# Editing a nanobody against a Paenibacillus DUF4467 domain-containing protein

The target is a DUF4467 domain-containing protein from an unclassified Paenibacillus.

Target sequence: MKFLFPVVFLVALTGCVRSDVQSFASNKMINWENRVYMVTDQQVKNTDKLLGTIKLKSDKEKDLNANYSSNFYSVGTAVYSIVGLDYKDSIAIQEDGDKYFKANSNK

Starting nanobody (numbered sequentially, like the target): QVQLQESGGGLVQAGGSLRLSCKASGIIVRFYNMTWYRQAPGKERELVALIETSGKASTVDSVKGRFTISRDNVQNTVYLEMNNLKPEDTAVYYCNATDLSLDVQYWGQGTQVTVSS

Predicted structure:
């Protein structure tokens, strides 16, 4: 989580971030195939294969070690691969209104 | 009262076809993620197919090209068309309705599908 930021003398700090993580304290996480993915605000329309659904929703840290779990998404929420991307790097999670959001792993 | 009633299961020889139905009452299927799951003896329940509220229909890779999920909004029924059945498709098949915004799920009682070699 990084802010840079409006001041005139902003140095060229790549990775600085106003990044679209406005609600850092409410990060949406998915444990999928024993990888933790962080959901971004990037919508995708090019979903590919149905990988499965969320099997456990919990706000308890110890429960997020369980495969196919999330601290935010309901049990039954669809998870897809993304055309042209390796699911080990990025997946798409269904949200209301026919929307799919990219979630990225930290390998 | 919400009820999901599965039907259409039975015994079929390998290579055969079955069509499962999930008739819903107390909900309108169009407003739910409707899914088919299956559970073979000694295995965890696994996803088979999903039709989203938008009408987007998907199946898992292991049944892709053989199974099709569809929805009839007039009859308030979801179907699973199963073709080229294999012994590994033997399981109890369950219909599920999920409201993602209310975090609510409903389950049917299941229908047995048995595929003999």
């Amino acid at each position: 989580m990084k802010f840079l930021f409006p001041v005139v003398f902003l140095v060229a700090l790549t990775g600085c971030v106003r990044s679209d993580v406005q609600s850092f304290a409410s990060n949406k996480m998915i444990n999928w195939e024993n990888r933790v993915y962080m959901v971004t605000d990037q919508q995708v329309k090019n979903t590919d294969k149905l990988l499965g659904t969320i099997k456990l929703k919990s706000d308890k840290e110890k429960d997020l070690n369980a495969n196919y779990s999330s601290n935010f998404y309901s049990v039954g929420t669809a998870v897809y691969s993304i055309v042209g991307l390796d699911y080990k790097d990025s997946i798409a999670i269904q949200e209301d209104g026919d929307k799919y959001f990219k979630a990225n792993s930290n390998k | 009262q919400v009820q999901l009633q599965e039907s259409g299961g039975g015994l079929v020889q390998a290579g055969g076809s079955l069509r499962l139905s999930c008739k819903a009452s107390g909900i309108i299927v169009r407003f739910y993620n409707m899914t088919w799951y299956r559970q073979a003896p000694g295995k965890e329940r696994e996803l088979v197919a999903l039709i989203e509220t938008s009408g987007k229909a998907s199946t898992v890779d292991s049944v892709k090209g053989r199974f099709t999920i569809s929805r009839d909004n007039v009859q308030n029924t979801v179907y699973l068309e199963m073709n080229n059945l294999k012994p590994e498709d033997t399981a109890v098949y369950y219909c599920n309705a999920t409201d993602l915004s209310l975090d609510v799920q409903y389950w049917g009682q299941g229908t047995q599908v048995t595929v003999s070699s």

All structures and binding outcomes here were computed, and none was measured in the lab.

## CDR2 and CDR3 across the target's strands

The first variant was L50N, in CDR2, where the binder's leucine lay against target L50 and A78. Its predicted grip was looser than the starting design's. The model found no reliable pose, perhaps because a polar amide is a poor partner for two nonpolar side chains.

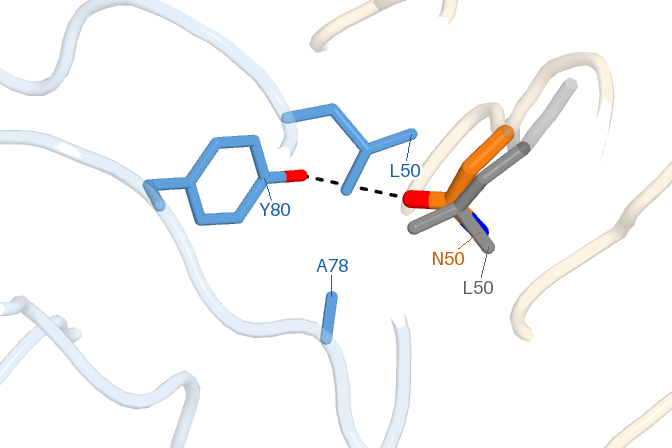
Binder edit L50N near target L50, A78 and Y80, with the old side chain gray, the new one orange and target residues blue. Here and below, any dashes link polar atoms that lie close in one sampled model; some don't hold up in repeat predictions, and the text doesn't count them.

N33S+T98H+L100N spanned CDR1 and CDR3. N33 had hydrogen-bonded to target Q94, and T98 grazed V75 and G76. L100 rested on target T77 and Q94, with a backbone hydrogen bond to S74. The predicted verdict was an impaired binder. With no dependable pose, the blame could not be divided among the edits.

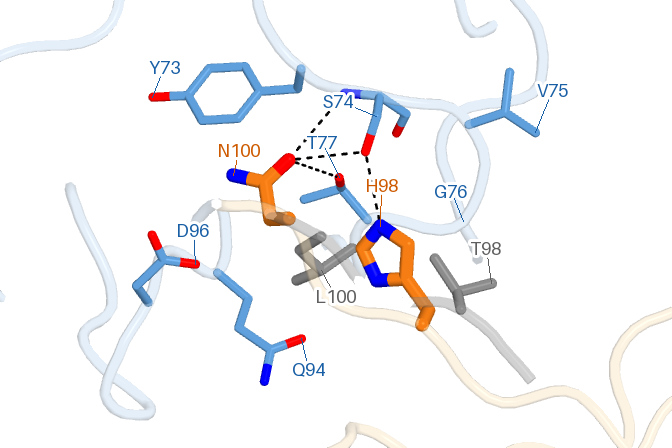
L100N and T98H beside target S74 to T77 and Q94.

S54D changed a CDR2 serine that sat against target D98. It was predicted to leave the nanobody less able to bind. The pose was uncertain, but repulsion between neighboring carboxylates is a reasonable guess.

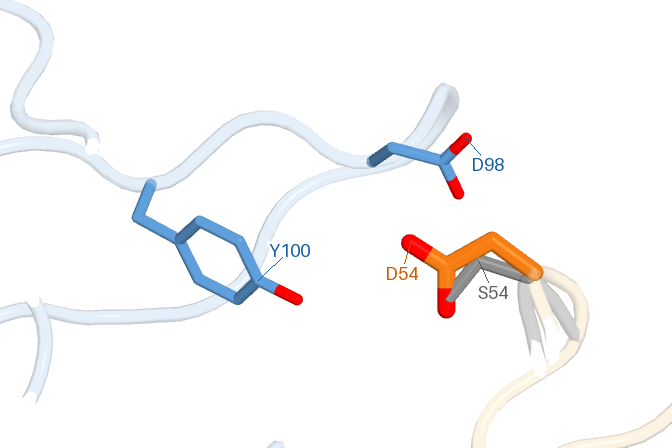
S54D laid onto the earlier design's pose, near target D98 and Y100.

T98K+L100H+D103S revisited two CDR3 positions and added D103, which had a salt bridge to target K57 and a hydrogen bond to S74. The modelled grip loosened, and no convincing pose emerged. Serine cannot form that salt bridge, though the other edits may also have mattered.

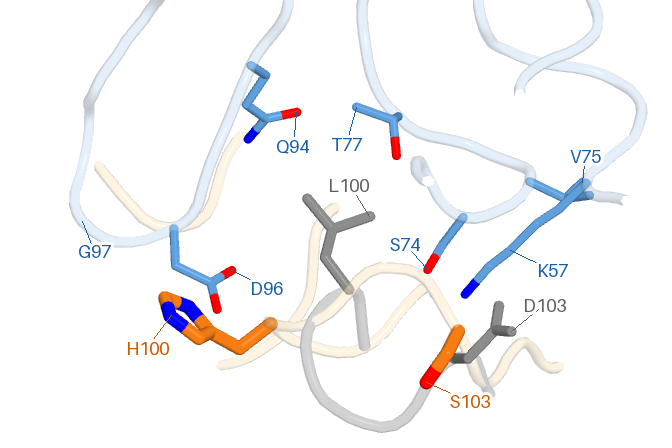
L100H and D103S laid onto the earlier design's pose, near target K57, S74, T77 and Q94.

L50Q+L100I+D103P replaced the leucine on target L50 and A78, the leucine on T77 and Q94, and the aspartate paired with K57. The prediction was an impaired binder, again without a trustworthy pose. Glutamine may have brought the same polarity problem as asparagine, while proline removed a charge and restricted the backbone.

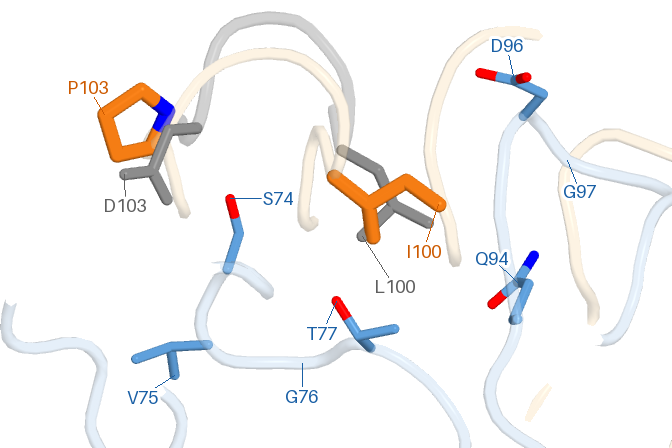
L100I and D103P near target S74, T77 and Q94.

E52S shortened a CDR2 glutamate that hydrogen-bonded to target Y80, Q94 and Y100. The variant was predicted to be far better able to bind and became the working design. S52 hydrogen-bonded to target D98, as did both the side chain and backbone of binder S54. Binder S58 settled against target Y80, although binder L50 lost its packing in this model.

Removing a long, acidic side chain probably let the loop nestle against D98 and offer it hydrogen-bond donors. The glutamate's many contacts had been a poor guide to its value.

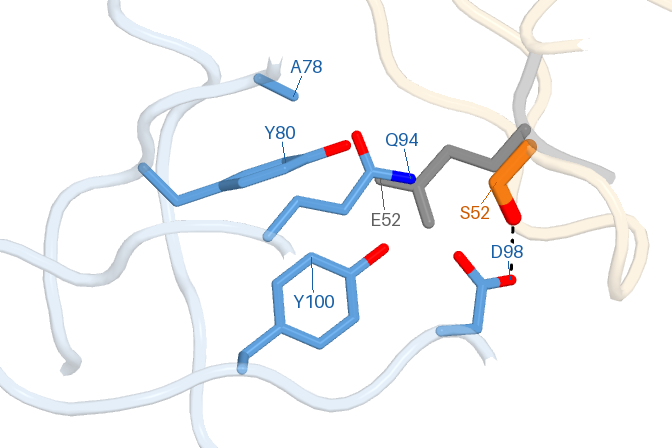
E52S among target Y80, Q94, D98 and Y100.

## The aromatic patch and the target's acidic edge

In K56R+T98Q+L100Y, the CDR2 lysine had hydrogen-bonded to target T47 and lain across Y80 and Y100. Binder T98 had skimmed V75 and G76, and L100 had covered T77 and Q94. The predicted grip neither tightened nor loosened, so the working design stayed.

R56 hydrogen-bonded to target T47 and Y100, and Q98 to the V75 backbone. The new tyrosine extended to target E95 and D96 and hydrogen-bonded to Q94 and the A78 backbone. However, binder D103 lost its salt bridge, Y37 lost a hydrogen bond to target T53, and binder D99 came close to the like-charged D96. Gains and losses may have cancelled.

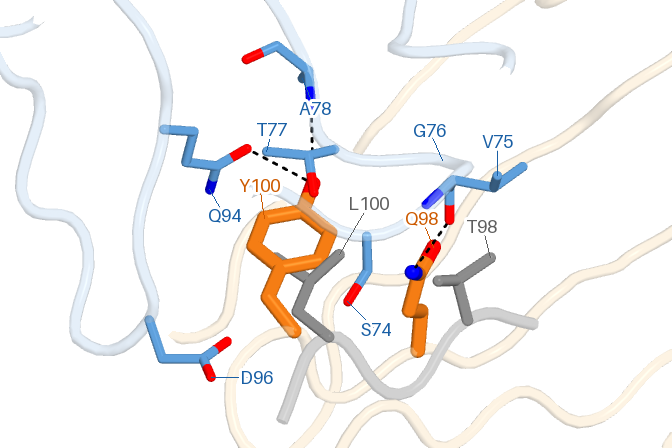
L100Y and T98Q near target V75, G76, T77, A78, Q94 and D96.

L100Q changed only the leucine on target T77 and Q94. The computed verdict was an impaired binder. Glutamine kept the backbone bond to S74 and added a hydrogen bond to T77, but lost the packing. Covering this surface seemed to be worth more than one polar contact.

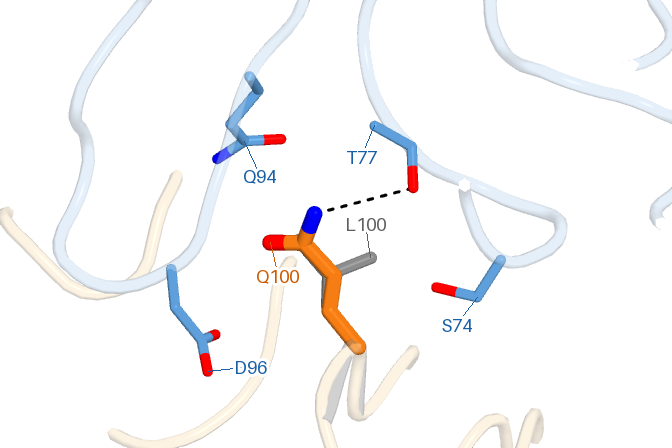
L100Q, with the old binder laid onto the new pose, near target S74, T77 and Q94.

K56F replaced the lysine that touched target T47, Y80 and Y100. It was expected to leave the nanobody less able to bind. Phenylalanine still lay against both tyrosines but could not hydrogen-bond to T47. Since arginine had kept that bond in a tolerated variant, the position probably needs a long side chain ending in a donor.

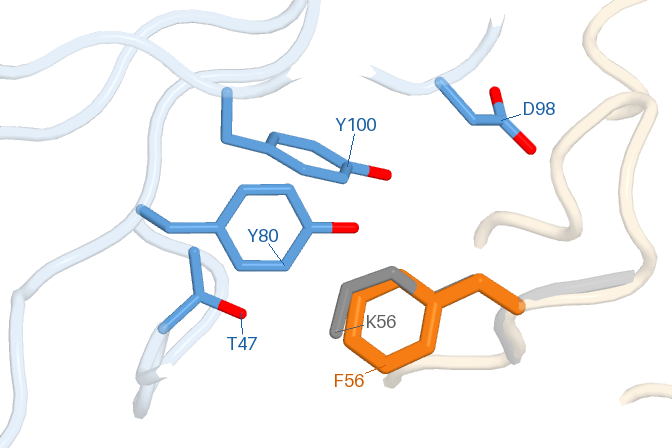
K56F beside target T47, Y80 and Y100.

F31S+T59E+S101K involved three peripheral residues. F31 in CDR1 had no stable contact, T59 in CDR2 brushed target L50, and S101 in CDR3 brushed D96. The predicted grip tightened, and this became the working design.

K101 formed a salt bridge with target D96, and binder N33 gained a hydrogen bond to the G76 backbone. S31 and E59 made no new contacts. The charge pairing is a plausible explanation, but no variant isolated it.

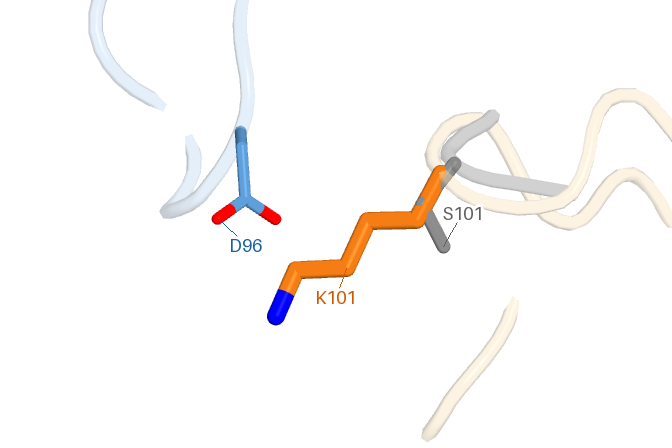
S101K next to target D96.

L50Y+S54G+L100M altered the leucine that by now touched target A78 again, the serine bonded to D98, and the leucine on T77 and Q94. The predicted verdict was a severely impaired binder.

M100 preserved the leucine's contacts, and Y50 added a hydrogen bond to target Q94. But G54 nearly lost touch with D98, and binder N33 lost its bonds to both G76 and Q94. The tyrosine may have disturbed N33 while glycine weakened the hold on D98.

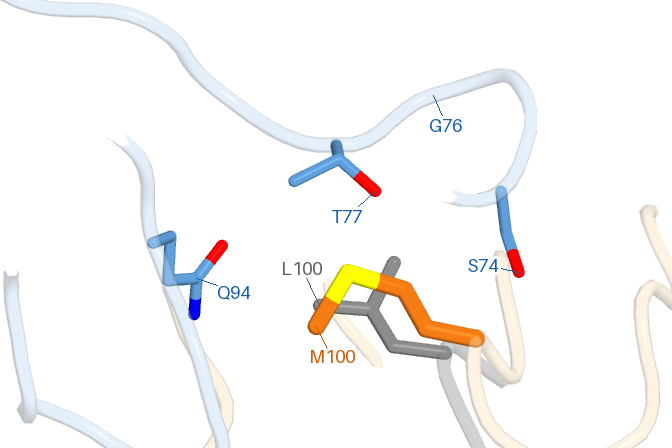
L100M near target S74, G76, T77 and Q94.

S52M+T53L+Q105M replaced three polar binder residues. S52 had hydrogen-bonded to target D98, T53 had grazed it, and Q105 in CDR3 had bonded to the V75 backbone. The variant was predicted to be much less able to bind.

M52 lay against target Y80, Q94 and Y100, much as the original glutamate had, with no bond to D98. L53 made no lasting contact, and M105 kept only its packing on V75. Restoring bulk at position 52 may have undone the serine's benefit.

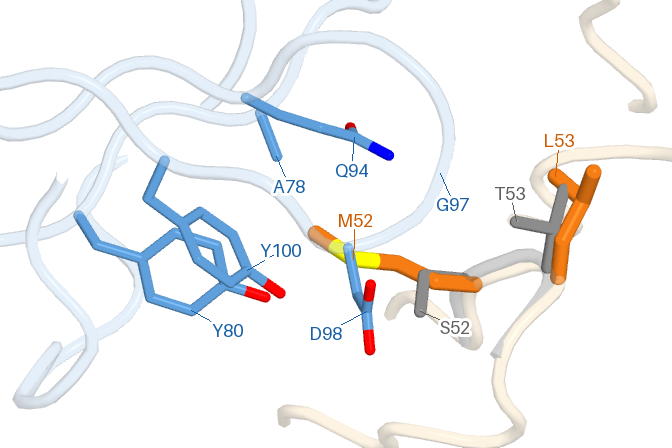
S52M and T53L near target Y80, Q94, D98 and Y100.

## The S74 to T77 stretch and its neighbors

D99H+D103E+Q105H lay entirely in CDR3. D99 had no steady contact, D103 now only rested against target S74, and Q105 touched V75 and bonded to its backbone. The modelled grip tightened, and all three edits entered the working design.

E103 restored the salt bridge to target K57 and the hydrogen bond to S74, plausibly through its longer reach. Binder L100 gained contact with G76. H105 only packed against V75, and H99 had no regular partner, though it removed a negative charge from a loop near target D96. The gain came despite K101 losing its salt bridge, and cannot be credited to one edit.

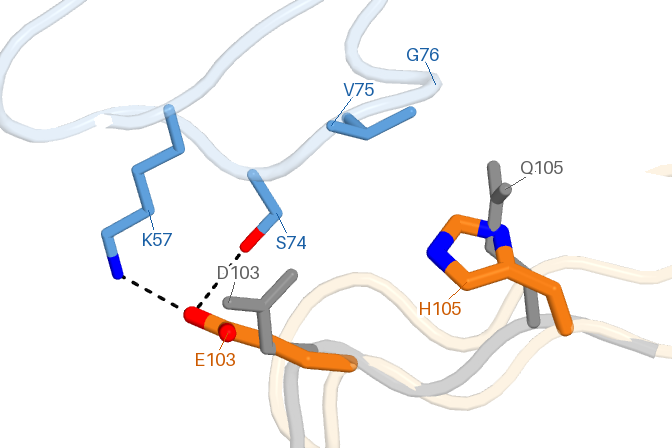
D103E and Q105H beside target K57, S74 and V75.

N33D changed the asparagine that hydrogen-bonded to target Q94 and the G76 backbone. The prediction was an impaired binder. Aspartate kept only the Q94 bond, and binder L100 lost its packing on Q94. Asparagine's amide can donate a hydrogen bond and a carboxylate cannot, which probably explains the lost link to G76.

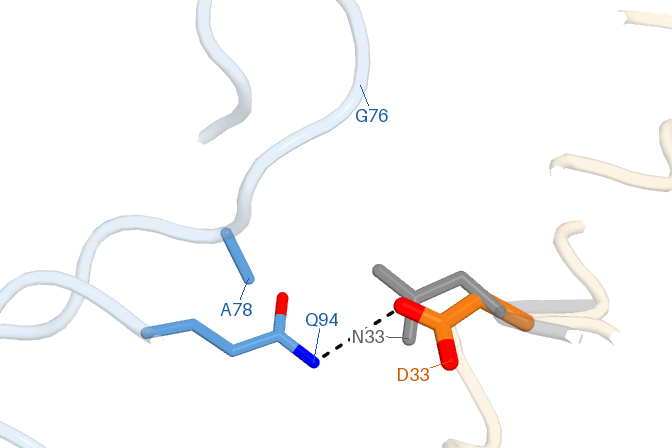
N33D near target G76, A78 and Q94.

L50I+T53V+L100A changed the binder's contact with target A78, its light touch on D98, and its cover over G76, T77 and Q94. The variant was expected to be far less able to bind. I50 touched target L50 instead of A78, V53 still skimmed D98, and A100 kept only the backbone bond to S74. Binder N33 also lost its G76 bond. Alanine was probably too small, although the shift at position 50 may have contributed.

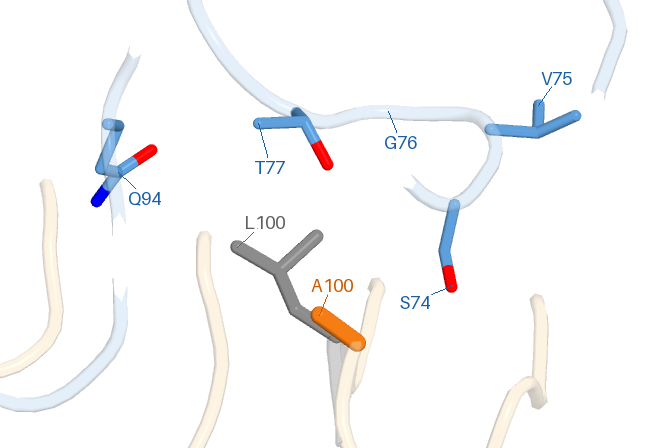
L100A near target S74, G76, T77 and Q94.

L50Y+S54N+H105Q replaced the residues lying on target A78, D98 and V75, respectively. The predicted grip loosened sharply. Y50 again bonded to target Q94, N54 touched D98 without hydrogen-bonding, and Q105 only grazed V75 and G76. Binder N33 lost its G76 bond, and L100 its Q94 contact. Both variants with this tyrosine also gave up S54, so the two effects could not be separated.

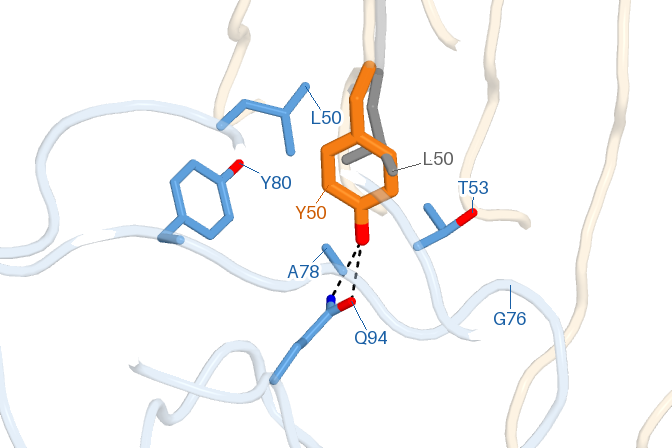
L50Y among target L50, A78, Y80 and Q94.

In T53H+G55N+E103L, binder T53 had brushed target D98, G55 in CDR2 had no stable partner, and E103 had engaged K57 and S74. The computed verdict was a badly impaired binder. H53 reached target G97 and N55 found no partner, while L103 touched S74 with neither salt bridge nor hydrogen bond. Losing the acid was a likely cost, and replacing glycine may have strained CDR2.

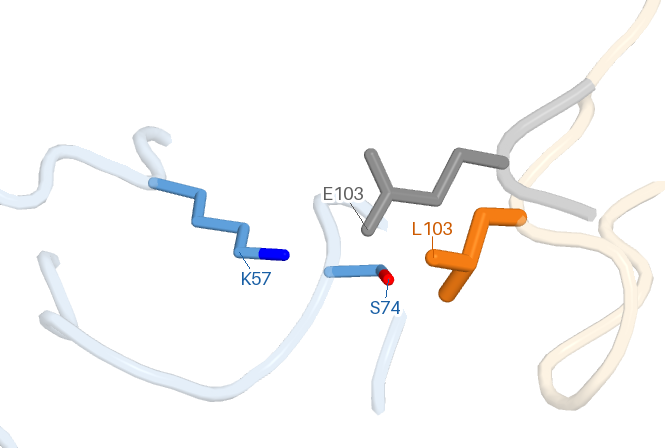
E103L beside target K57 and S74.

N33Y+T98P+H105Y replaced the asparagine bonded to target G76 and Q94, the threonine skimming V75 and G76, and the histidine on V75. The variant was predicted to be much less able to bind. Y105 gained a bond to the V75 backbone, but Y33 merely leaned on Q94 and P98 lost contact. Binder S54 lost part of its hold on target D98, and K56 left Y80, suggesting that the added bulk or the proline shifted the interface.

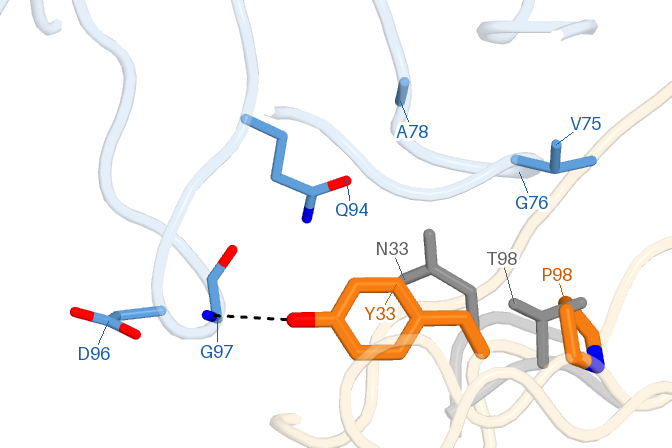
N33Y and T98P near target V75, G76, A78 and Q94.

L50F+S52N+L100V changed the leucine on target A78, the serine bonded to D98, and the leucine over G76, T77 and Q94. The modelled grip loosened greatly. No reliable pose was found, so contacts could not explain the result.

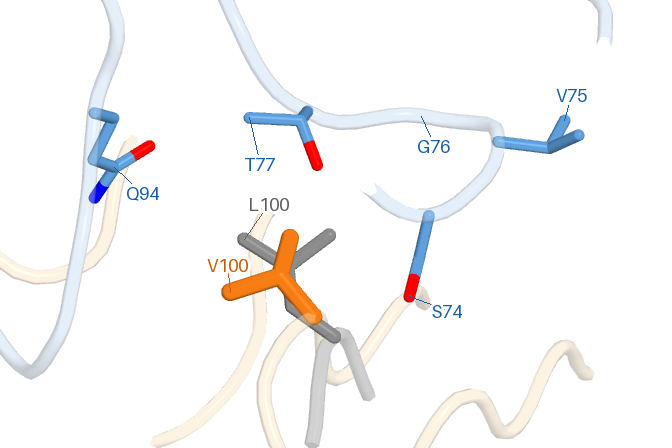
L100V near target S74, G76, T77 and Q94.

## The interface as a whole

The best design carried F31S+E52S+T59E+D99H+S101K+D103E+Q105H. It had a confidently modelled interface and was predicted to bind far better than the start.

Its sequence: QVQLQESGGGLVQAGGSLRLSCKASGIIVRSYNMTWYRQAPGKERELVALISTSGKASEVDSVKGRFTISRDNVQNTVYLEMNNLKPEDTAVYYCNATHLKLEVHYWGQGTQVTVSS

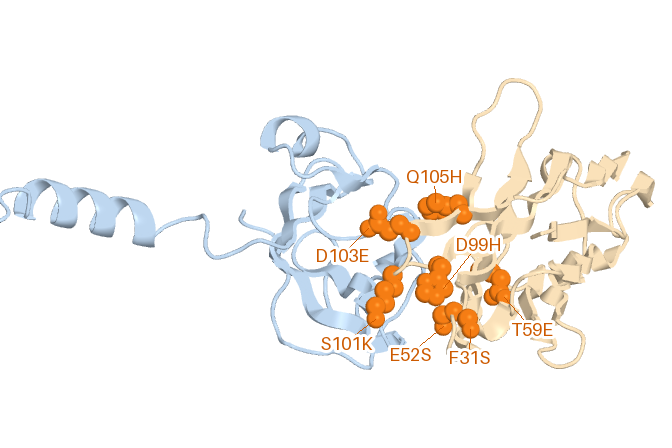
The final complex, with the target pale blue, the binder pale orange and side chains that differ from the start as orange spheres.

In CDR2, the predictions favor small hydroxyl side chains at binder positions 52 and 54 to hydrogen-bond with target D98. They also favor leucine at 50 against target A78, and a long donor such as lysine at 56, reaching T47 past Y80 and Y100. Binder S58 on target Y80, framework L47 and V60 on target L50, and D61 paired with target K49 supported this side, but were never edited.

In CDR1 and CDR3, the predictions favor asparagine at binder position 33 to link target G76 and Q94, and leucine at 100 to cover G76, T77 and Q94. Tyrosine at 100 was tolerated in one combination. Glutamate at 103 for target K57, histidine at 105 on V75 and lysine at 101 near D96 also appear favorable, though each arrived with other edits.

The predictions argue against acids at binder positions 33, 52 and 54, a small polar residue at 50, glutamine at 100 and phenylalanine at 56. With less certainty, they disfavor bulk at 33, 50 or 52, a small side chain at 100, and losing the negative charge at 103.